# Fitting a nanobody to a DUF2845 domain-containing protein

A surface that mixes charged and nonpolar groups sets a binder conflicting tasks. Covering nonpolar atoms is favorable, but covering a charge or a backbone carbonyl strips away water that must be replaced by a suitable partner. The site considered here, on a DUF2845 domain-containing protein from Geobacteraceae, is such a surface: glutamates and an arginine lie among leucine, proline, tryptophan and several small residues.

Target sequence: MVRKHSLAGALLMISVVTTGHCADDRDSMRCNNYLISIGSTAGELLARCGEPASGSHREQVTIDGTRHYRTMITAEIEDWIYNFGPNQFQYQVTIKNGRVKKIQSLGYGY

Starting nanobody (VHH) sequence: EVQLVESGGGLVQAGGSLRLSCVASGITLSSWIMAWYRQPPGNERDWVATIVSKYTAYADSVKGRFTVSRDNAKNTLYLQMNSLEPEDTATYYCWDRGRRIWGQGTLVTVSS

Computed backbone of the complex, before any changes:
Amino acid sequence: MVRKHSLAGALLMISVVTTGHCADDRDSMRCNNYLISIGSTAGELLARCGEPASGSHREQVTIDGTRHYRTMITAEIEDWIYNFGPNQFQYQVTIKNGRVKKIQSLGYGY
Amino acid sequence: EVQLVESGGGLVQAGGSLRLSCVASGITLSSWIMAWYRQPPGNERDWVATIVSKYTAYADSVKGRFTVSRDNAKNTLYLQMNSLEPEDTATYYCWDRGRRIWGQGTLVTVSS
């Protein structure tokens, strides 16, 4: 009887380790009969997968050059969230300069 | 409160061009995601084109002929329609996803 009370903590630790993804990098995202891959254009993503559920825009500024000369390089970054319903993962698609740069699976959708 | 008003529809011969406008009324700026849909007579509303930020996508049936754009200073979404075909005959609606509102529609009729 005492062993049952002490096992609850150990079971939780074992179960938690084996079950979860919060976010995971992917090479592609399936939209019906299409796969969106790293390098796909934002236009293709939009045409095949439709409107994202939400999104944001930001600029990334990179300073490049030597100690004698520096160049500012600006990249436009978009993060689009796709929701495919409660039985599929949500995805965050990161678009840099008009091309898919990163795809991450998130938790289940809604 | 924001309303969308489409204009620029009319009768045009096949091969012709039209430019549709969708003006947001009120003081609120346009949504980050906007689109054009069309409803042919007696049919369901079909997707035509979407603009998300500065990126655009088109239905296969209109790709290369239609161009969506917007002017945020004027709160206006545009649809440039070139090389029009009789199959493009429909009522065209603009859609503001962020506000979840439709415009009233503008009729485009393309004759042979």

All structures and binding changes here are computed, not measured in the laboratory. Residues are numbered sequentially along each chain, not by an antibody scheme. Each candidate is compared with its parent, the best design so far. The first parent is the starting nanobody, which cannot be placed reliably on the target.

## Ile33→Tyr

According to the structural model, Ile33→Tyr in the binder's CDR1 decreases binding to the target. Exchanging an aliphatic side chain for a phenol leaves the binding arrangement as uncertain as before, so no contact explains the decline. The edit is dropped.

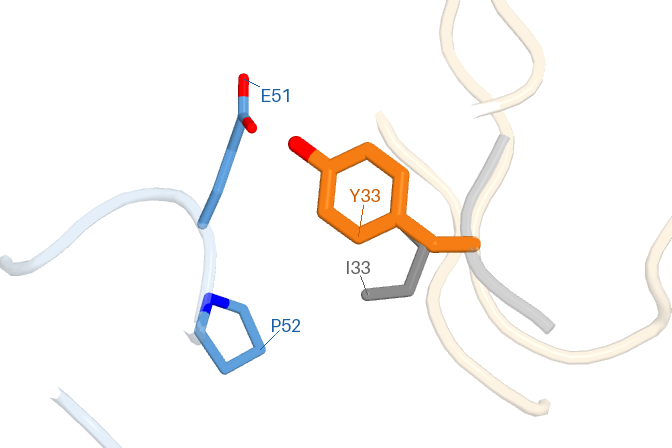
Ile33→Tyr near target Glu51 and Pro52, with the old binder laid onto the new pose; in close-ups the old side chain is gray, the new one orange and target residues blue. In every panel, a dashed line is a polar contact in that particular model; the text follows the consensus of the predictions, so the two can differ.

## Ile33→His

Upon the edit Ile33→His, the complex is predicted to form less readily. The imidazole can make hydrogen bonds, but again no dependable arrangement emerges to interpret. The starting design remains the parent.

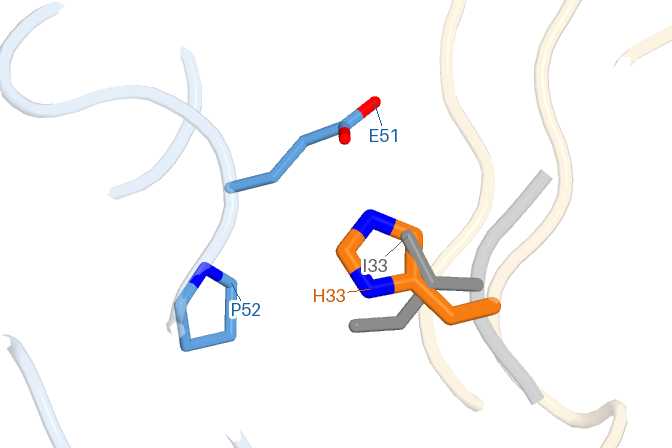
Ile33→His beside target Glu51 and Pro52.

## Ile33→Arg

Set against the parent, the Ile33→Arg variant is expected to bind tighter. The nanobody now takes a defined position, with Arg33 lying against target Glu51 and hydrogen bonding to the backbone of target Pro52 and Ala53. Arginine probably suits this loop because it combines long reach with several donors for backbone carbonyls, a combination that isoleucine, tyrosine and histidine lack. This candidate becomes the parent.

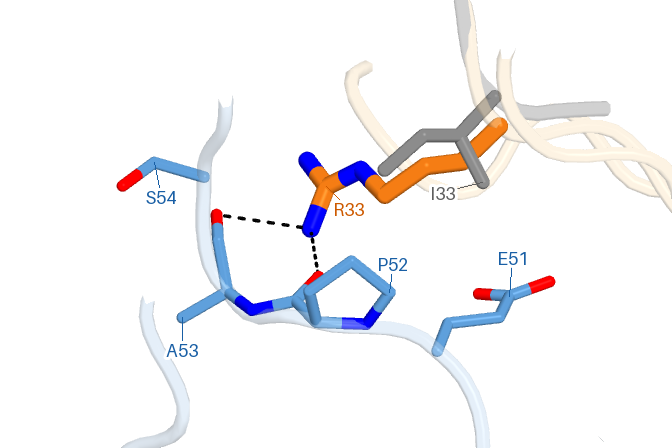
Ile33→Arg with target Glu51, Pro52, Ala53 and Ser54.

## Thr50→Phe

The predicted affinity conferred by Thr50→Phe, in CDR2, exceeds that of the parent. Threonine touches only target Glu51, whereas the phenyl ring also reaches target Leu46 and Gly50. A glycine leaves the backbone open to a flat ring, and the added coverage apparently outweighs the loss of a salt bridge between binder Arg97 and target Glu51. Phe50 is carried forward with Arg33.

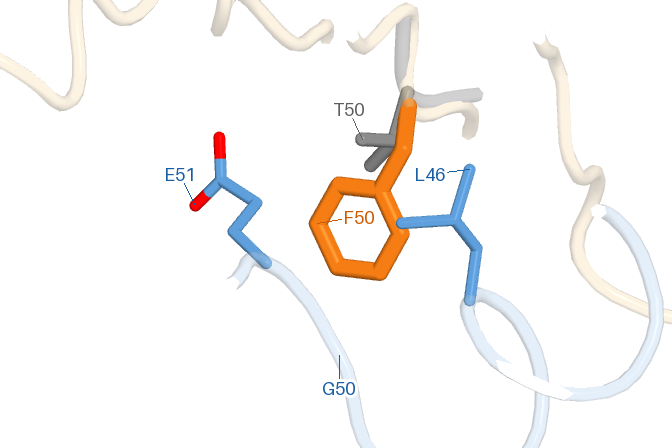
Thr50→Phe with target Leu46, Gly50 and Glu51.

## Ser53→Leu and Tyr55→Ser

The likely effect of Ser53→Leu with Tyr55→Ser is that binding gets much weaker. In the parent's CDR2, Ser53 hydrogen bonds to target Glu78, while Tyr55 rests against target Ala42, Trp80 and Gly98 and hydrogen bonds to the Gly98 backbone. Leucine offers no donor, and serine cannot fill the space of a ring. The variant loses its defined position, and either edit could be responsible. The parent stands.

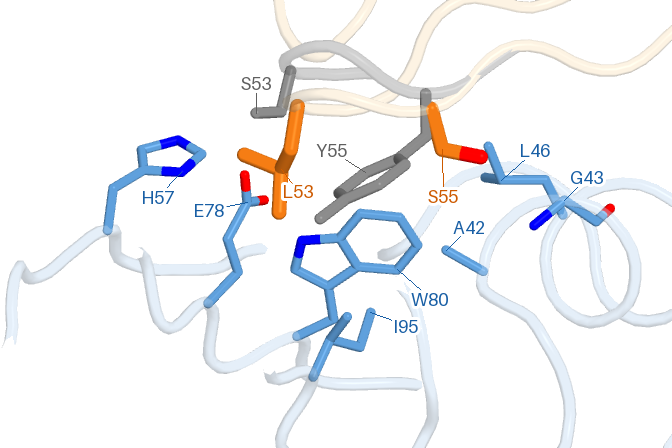
Ser53→Leu and Tyr55→Ser laid onto the parent's pose, near target Ala42, Glu78 and Trp80.

## Ser53→Asp

According to the model, Ser53→Asp alone greatly decreases binding. The hydroxyl that bonds to target Glu78 becomes a carboxylate, and the placement turns uncertain. Repulsion between neighboring acids is a plausible cause, although aspartate also shares leucine's inability to donate the hydrogen bond. Ser53 stays.

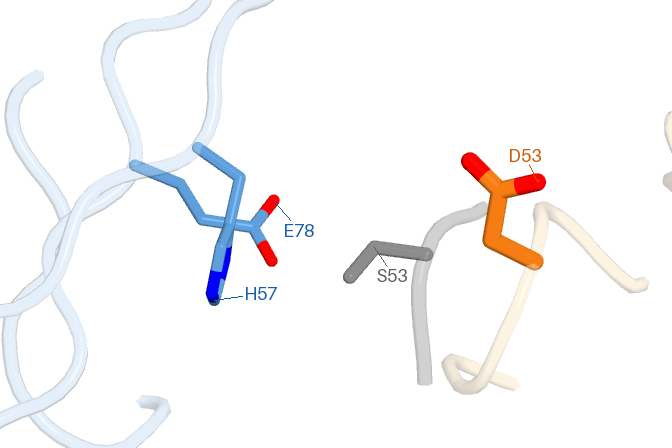
Ser53→Asp beside target His57 and Glu78.

## Ala35→Arg

With Ala35→Arg in CDR1, the complex is predicted to form far less readily. Binder Ala35 only grazes target Glu51, and a positive charge might seem a natural partner for that acid. Yet the variant has no reliable placement, perhaps because a space that holds a methyl group cannot accept arginine. The edit is discarded.

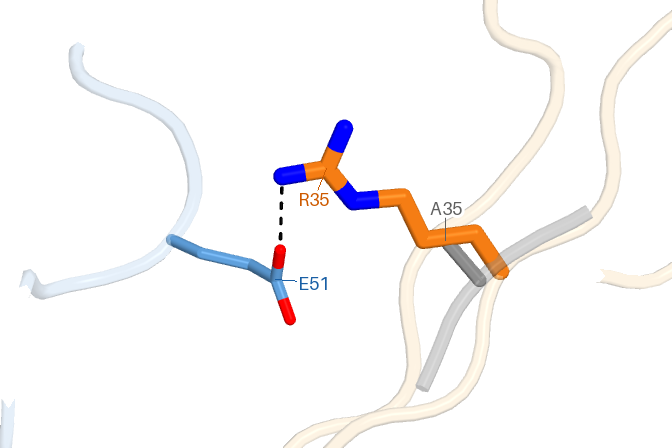
Ala35→Arg near target Glu51.

## Val52→Ser and Ala57→Leu

The variant carrying Val52→Ser and Ala57→Leu is expected to bind much more weakly than the parent. In CDR2, Val52 nestles among target Leu46, Pro52 and Trp80, and Ala57 meets the target helix at Leu46 and Ala47. Serine may leave the nonpolar patch poorly covered, while leucine may crowd the helix. The defined arrangement disappears, but the two causes cannot be separated. Neither edit is kept.

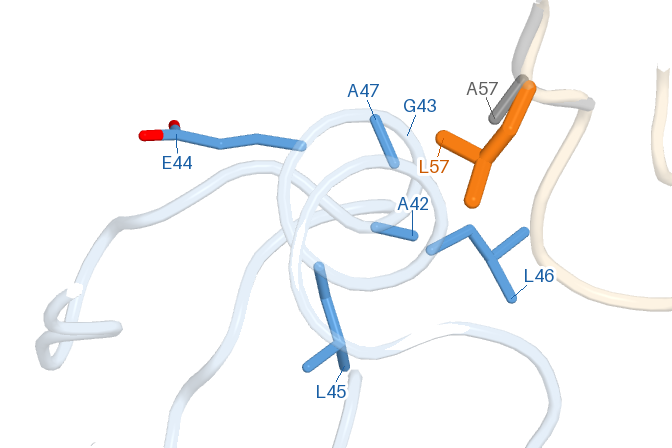
Ala57→Leu laid onto the parent's pose, beside the target stretch from Ala42 to Ala47.

## Arg33→Tyr and Ala57→Leu

The computed affinity with Arg33→Tyr and Ala57→Leu trails the parent's by a wide margin. The binder gives up the arginine that bonds to the backbone of target Pro52 and Ala53, and again brings bulk toward target Leu46 and Ala47. No settled arrangement remains. The result agrees with the earlier preference for arginine, though Leu57 could contribute, and the parent is retained.

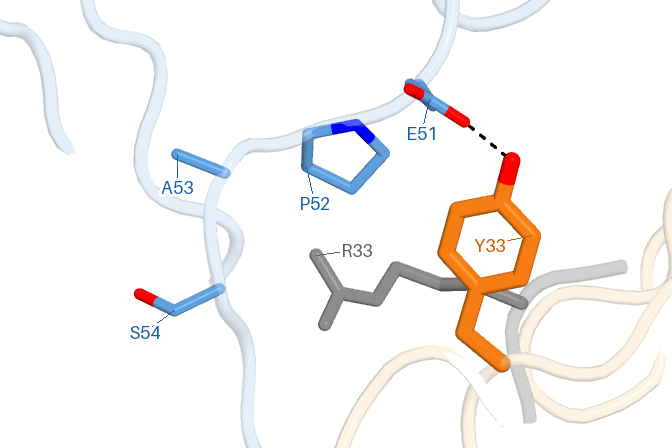
Arg33→Tyr with target Glu51, Pro52, Ala53 and Ser54.

## Val52→Ile

The likely effect of Val52→Ile is much weaker binding. Isoleucine keeps valine's branching and nonpolar character and adds just one carbon, yet the model can no longer place the binder with confidence. This suggests that the space among target Leu46, Pro52 and Trp80 is already filled. Val52 stays.

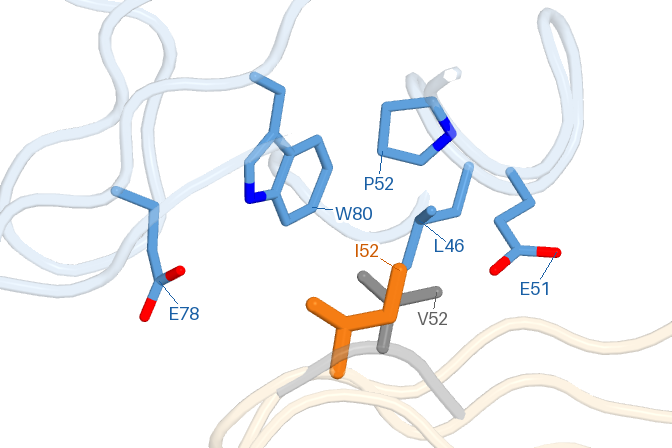
Val52→Ile among target Leu46, Pro52 and Trp80.

## Lys54→Asn

The structural model indicates that Lys54→Asn sharply decreases binding. In the parent, this CDR2 lysine forms a salt bridge with target Glu76. Asparagine is shorter and neutral, and the variant has no dependable position, so polarity alone seems unable to replace charge and reach. The parent is unchanged.

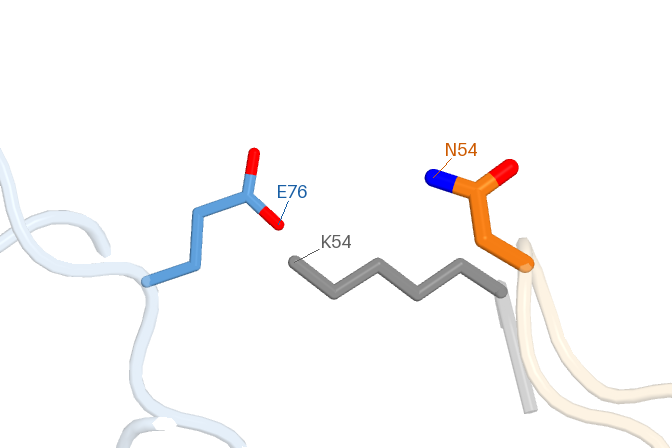
Lys54→Asn laid onto the parent's pose, near target Glu76.

## Phe50→Leu and Lys54→Tyr

When Phe50→Leu is combined with Lys54→Tyr, the modelled complex forms far less readily. The binder loses both the flat ring over target Leu46, Gly50 and Glu51 and the charge paired with target Glu76, and its placement becomes uncertain. The previous candidate suggests that losing the lysine could suffice, so little follows about Leu50. Both edits are dropped.

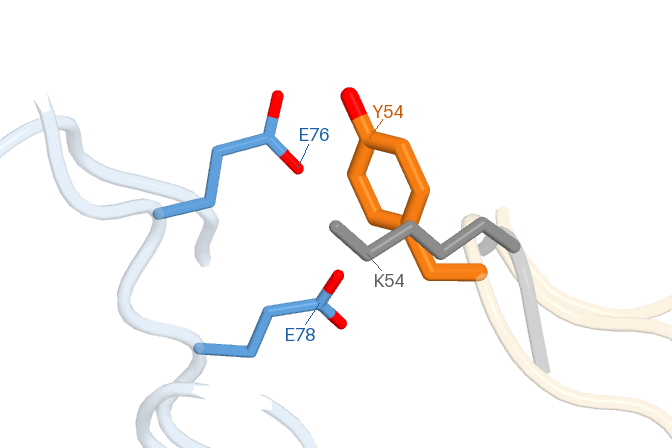
Lys54→Tyr laid onto the parent's pose, near target Glu76 and Glu78.

## Trp95→Asn

Compared with the parent, the Trp95→Asn variant is predicted to bind much more weakly. The CDR3 tryptophan hydrogen bonds to target Glu51, whereas asparagine makes no lasting contact with the target. Binder Arg33 and Arg97 gain salt bridges to Glu51, but these evidently do not compensate. The indole may matter both for positioning its donor and for supporting nearby binder residues. Trp95 stays.

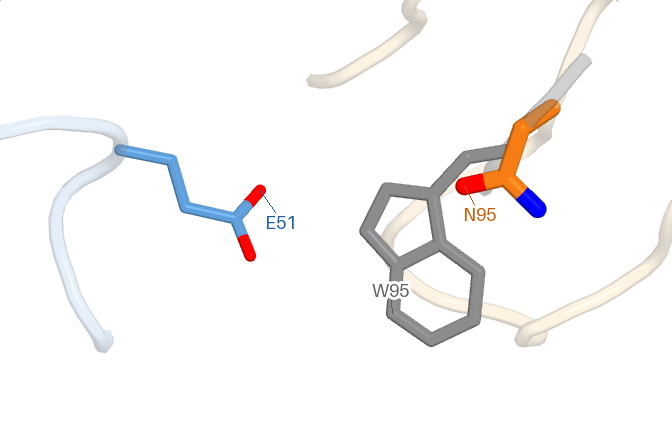
Trp95→Asn near target Glu51.

## Phe50→Asp

The affinity predicted for Phe50→Asp falls far below that of the parent. A small acid replaces the ring that covers target Leu46, Gly50 and Glu51, and the arrangement is no longer defined. Lost nonpolar contact and repulsion from Glu51 probably act together. The edit is not kept.

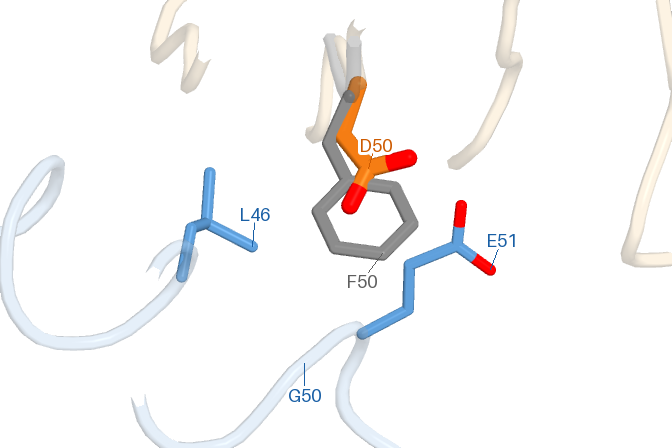
Phe50→Asp with target Leu46, Gly50 and Glu51.

## Tyr55→Phe and Thr56→Met

The likely result of Tyr55→Phe with Thr56→Met is that binding weakens greatly. Binder Phe55 still lies against target Ala42, Trp80 and Gly98 and also touches Glu78, but without a hydroxyl it loses the bond to the Gly98 backbone. Met56, like the threonine, only brushes target Gly43 and Leu46.

Elsewhere, binder Trp32 loses contact with target Trp80, while binder Asp60 and Arg97 gain salt bridges to target Arg48 and Glu51, respectively. The missing hydroxyl is a reasonable suspect, though it is not isolated here. The parent stands.

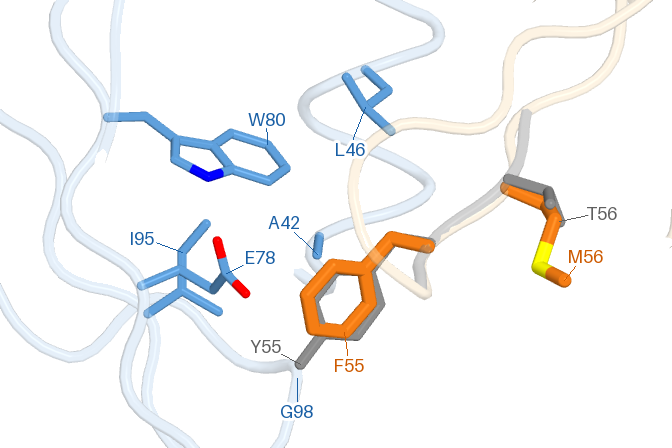
Tyr55→Phe and Thr56→Met with target Ala42, Leu46, Trp80 and Gly98.

## Phe50→Ile and Tyr55→Phe

According to the model, Phe50→Ile with Tyr55→Phe greatly decreases binding. Binder Ile50 touches only target Glu51, as the original threonine did, and Phe55 again keeps its ring contacts without the bond to target Gly98. The salt bridge from binder Arg97 to target Glu51 returns but does not offset the changes. Both candidates containing Phe55 fare poorly, although each carries a second edit. Phe50 and Tyr55 stay.

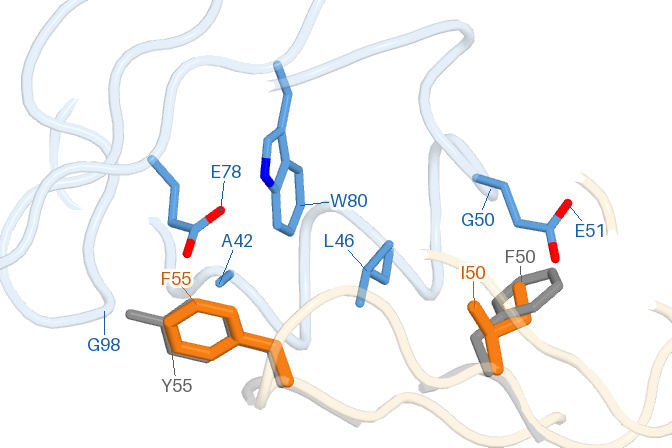
Phe50→Ile and Tyr55→Phe with target Leu46, Gly50, Glu51, Trp80 and Gly98.

## Ser30→Asn and Ala59→Arg

Upon the edits Ser30→Asn in CDR1 and Ala59→Arg in CDR2, the complex is predicted to form more readily. Neither position contacts the target steadily, before or after. Salt bridges appear elsewhere, from binder Asp60 to target Arg48 and from binder Arg97 to target Glu51. The benefit may therefore be indirect, although the same bridges occur in a much poorer candidate and do not fully explain it. Neither edit can be credited alone, and both enter the new parent.

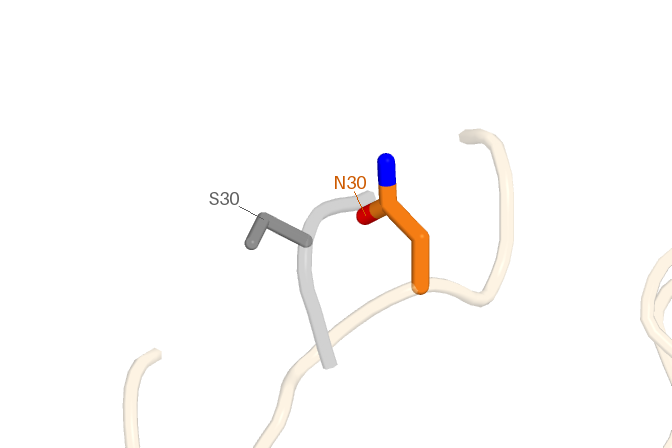
Ser30→Asn, with no target residue close enough to be drawn.

## Val52→Ile with Asn30 and Arg59 present

Relative to this new parent, the Val52→Ile variant is expected to bind much more weakly. Valine again contacts target Leu46, Pro52 and Trp80, and isoleucine again leaves the placement uncertain. The same result in both backgrounds supports a tight size limit, and Val52 is retained.

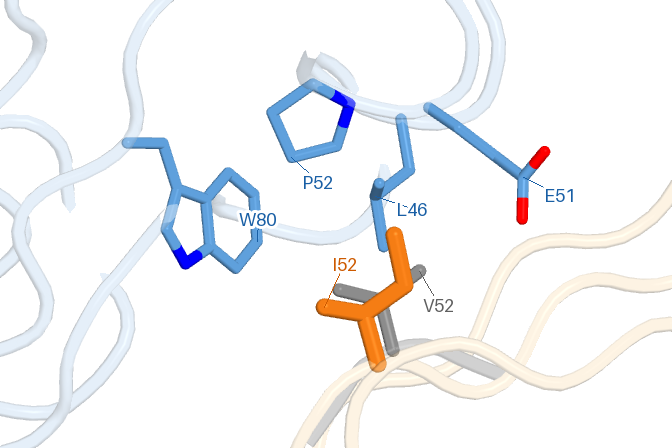
Val52→Ile with target Leu46, Glu51, Pro52 and Trp80.

## The resulting design and the needs of the site

The best design carries Ser30→Asn, Ile33→Arg, Thr50→Phe and Ala59→Arg. It is predicted to bind far better than the starting nanobody, with moderate confidence in the modelled interface.

Final sequence: EVQLVESGGGLVQAGGSLRLSCVASGITLNSWRMAWYRQPPGNERDWVAFIVSKYTAYRDSVKGRFTVSRDNAKNTLYLQMNSLEPEDTATYYCWDRGRRIWGQGTLVTVSS

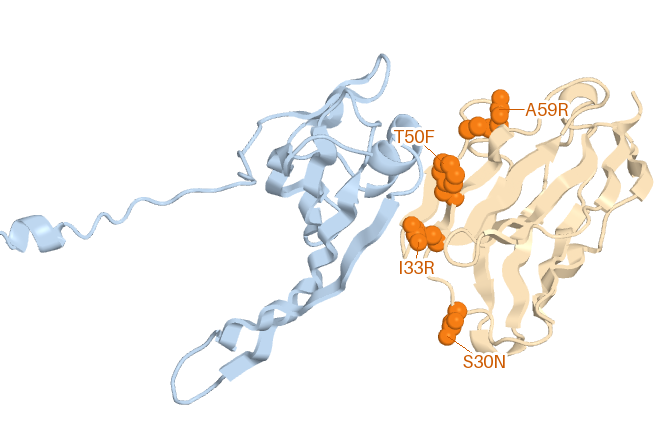
The whole final complex, with the target pale blue, the binder pale orange and side chains that differ from the start shown as orange spheres.

The predictions favor a closely fitted nonpolar center, supplied largely by CDR2. Binder Val52 sits among target Leu46, Pro52 and Trp80, while Phe50 covers target Gly50 and Glu51, though it no longer reaches Leu46 in the final model. Binder Tyr55 lies against target Ala42, Trp80, Ile95 and Gly98, and Trp32 adds contact from Pro52 to Trp80. Along the target helix lie binder Trp47 and Ala57, the latter probably best kept small.

Around this center, the predictions favor matched polar partners. Binder Arg33 bonds to the backbone of target Pro52 and Ala53, and Tyr55 to that of Gly98. The target's acids take a small hydroxyl or a positive charge: Ser53 for Glu78, Lys54 for Glu76 and Arg97 for Glu51. Binder Asp60 answers target Arg48. Trp95 is also worth keeping, although its bond to Glu51 is not among the final contacts.

The predictions disfavor acids at binder positions 50 and 53, loss of the charge at 54, arginine at 35 and even one extra carbon at 52. Added salt bridges do not appear to make up for losses in the close fit and hydrogen bonds already present.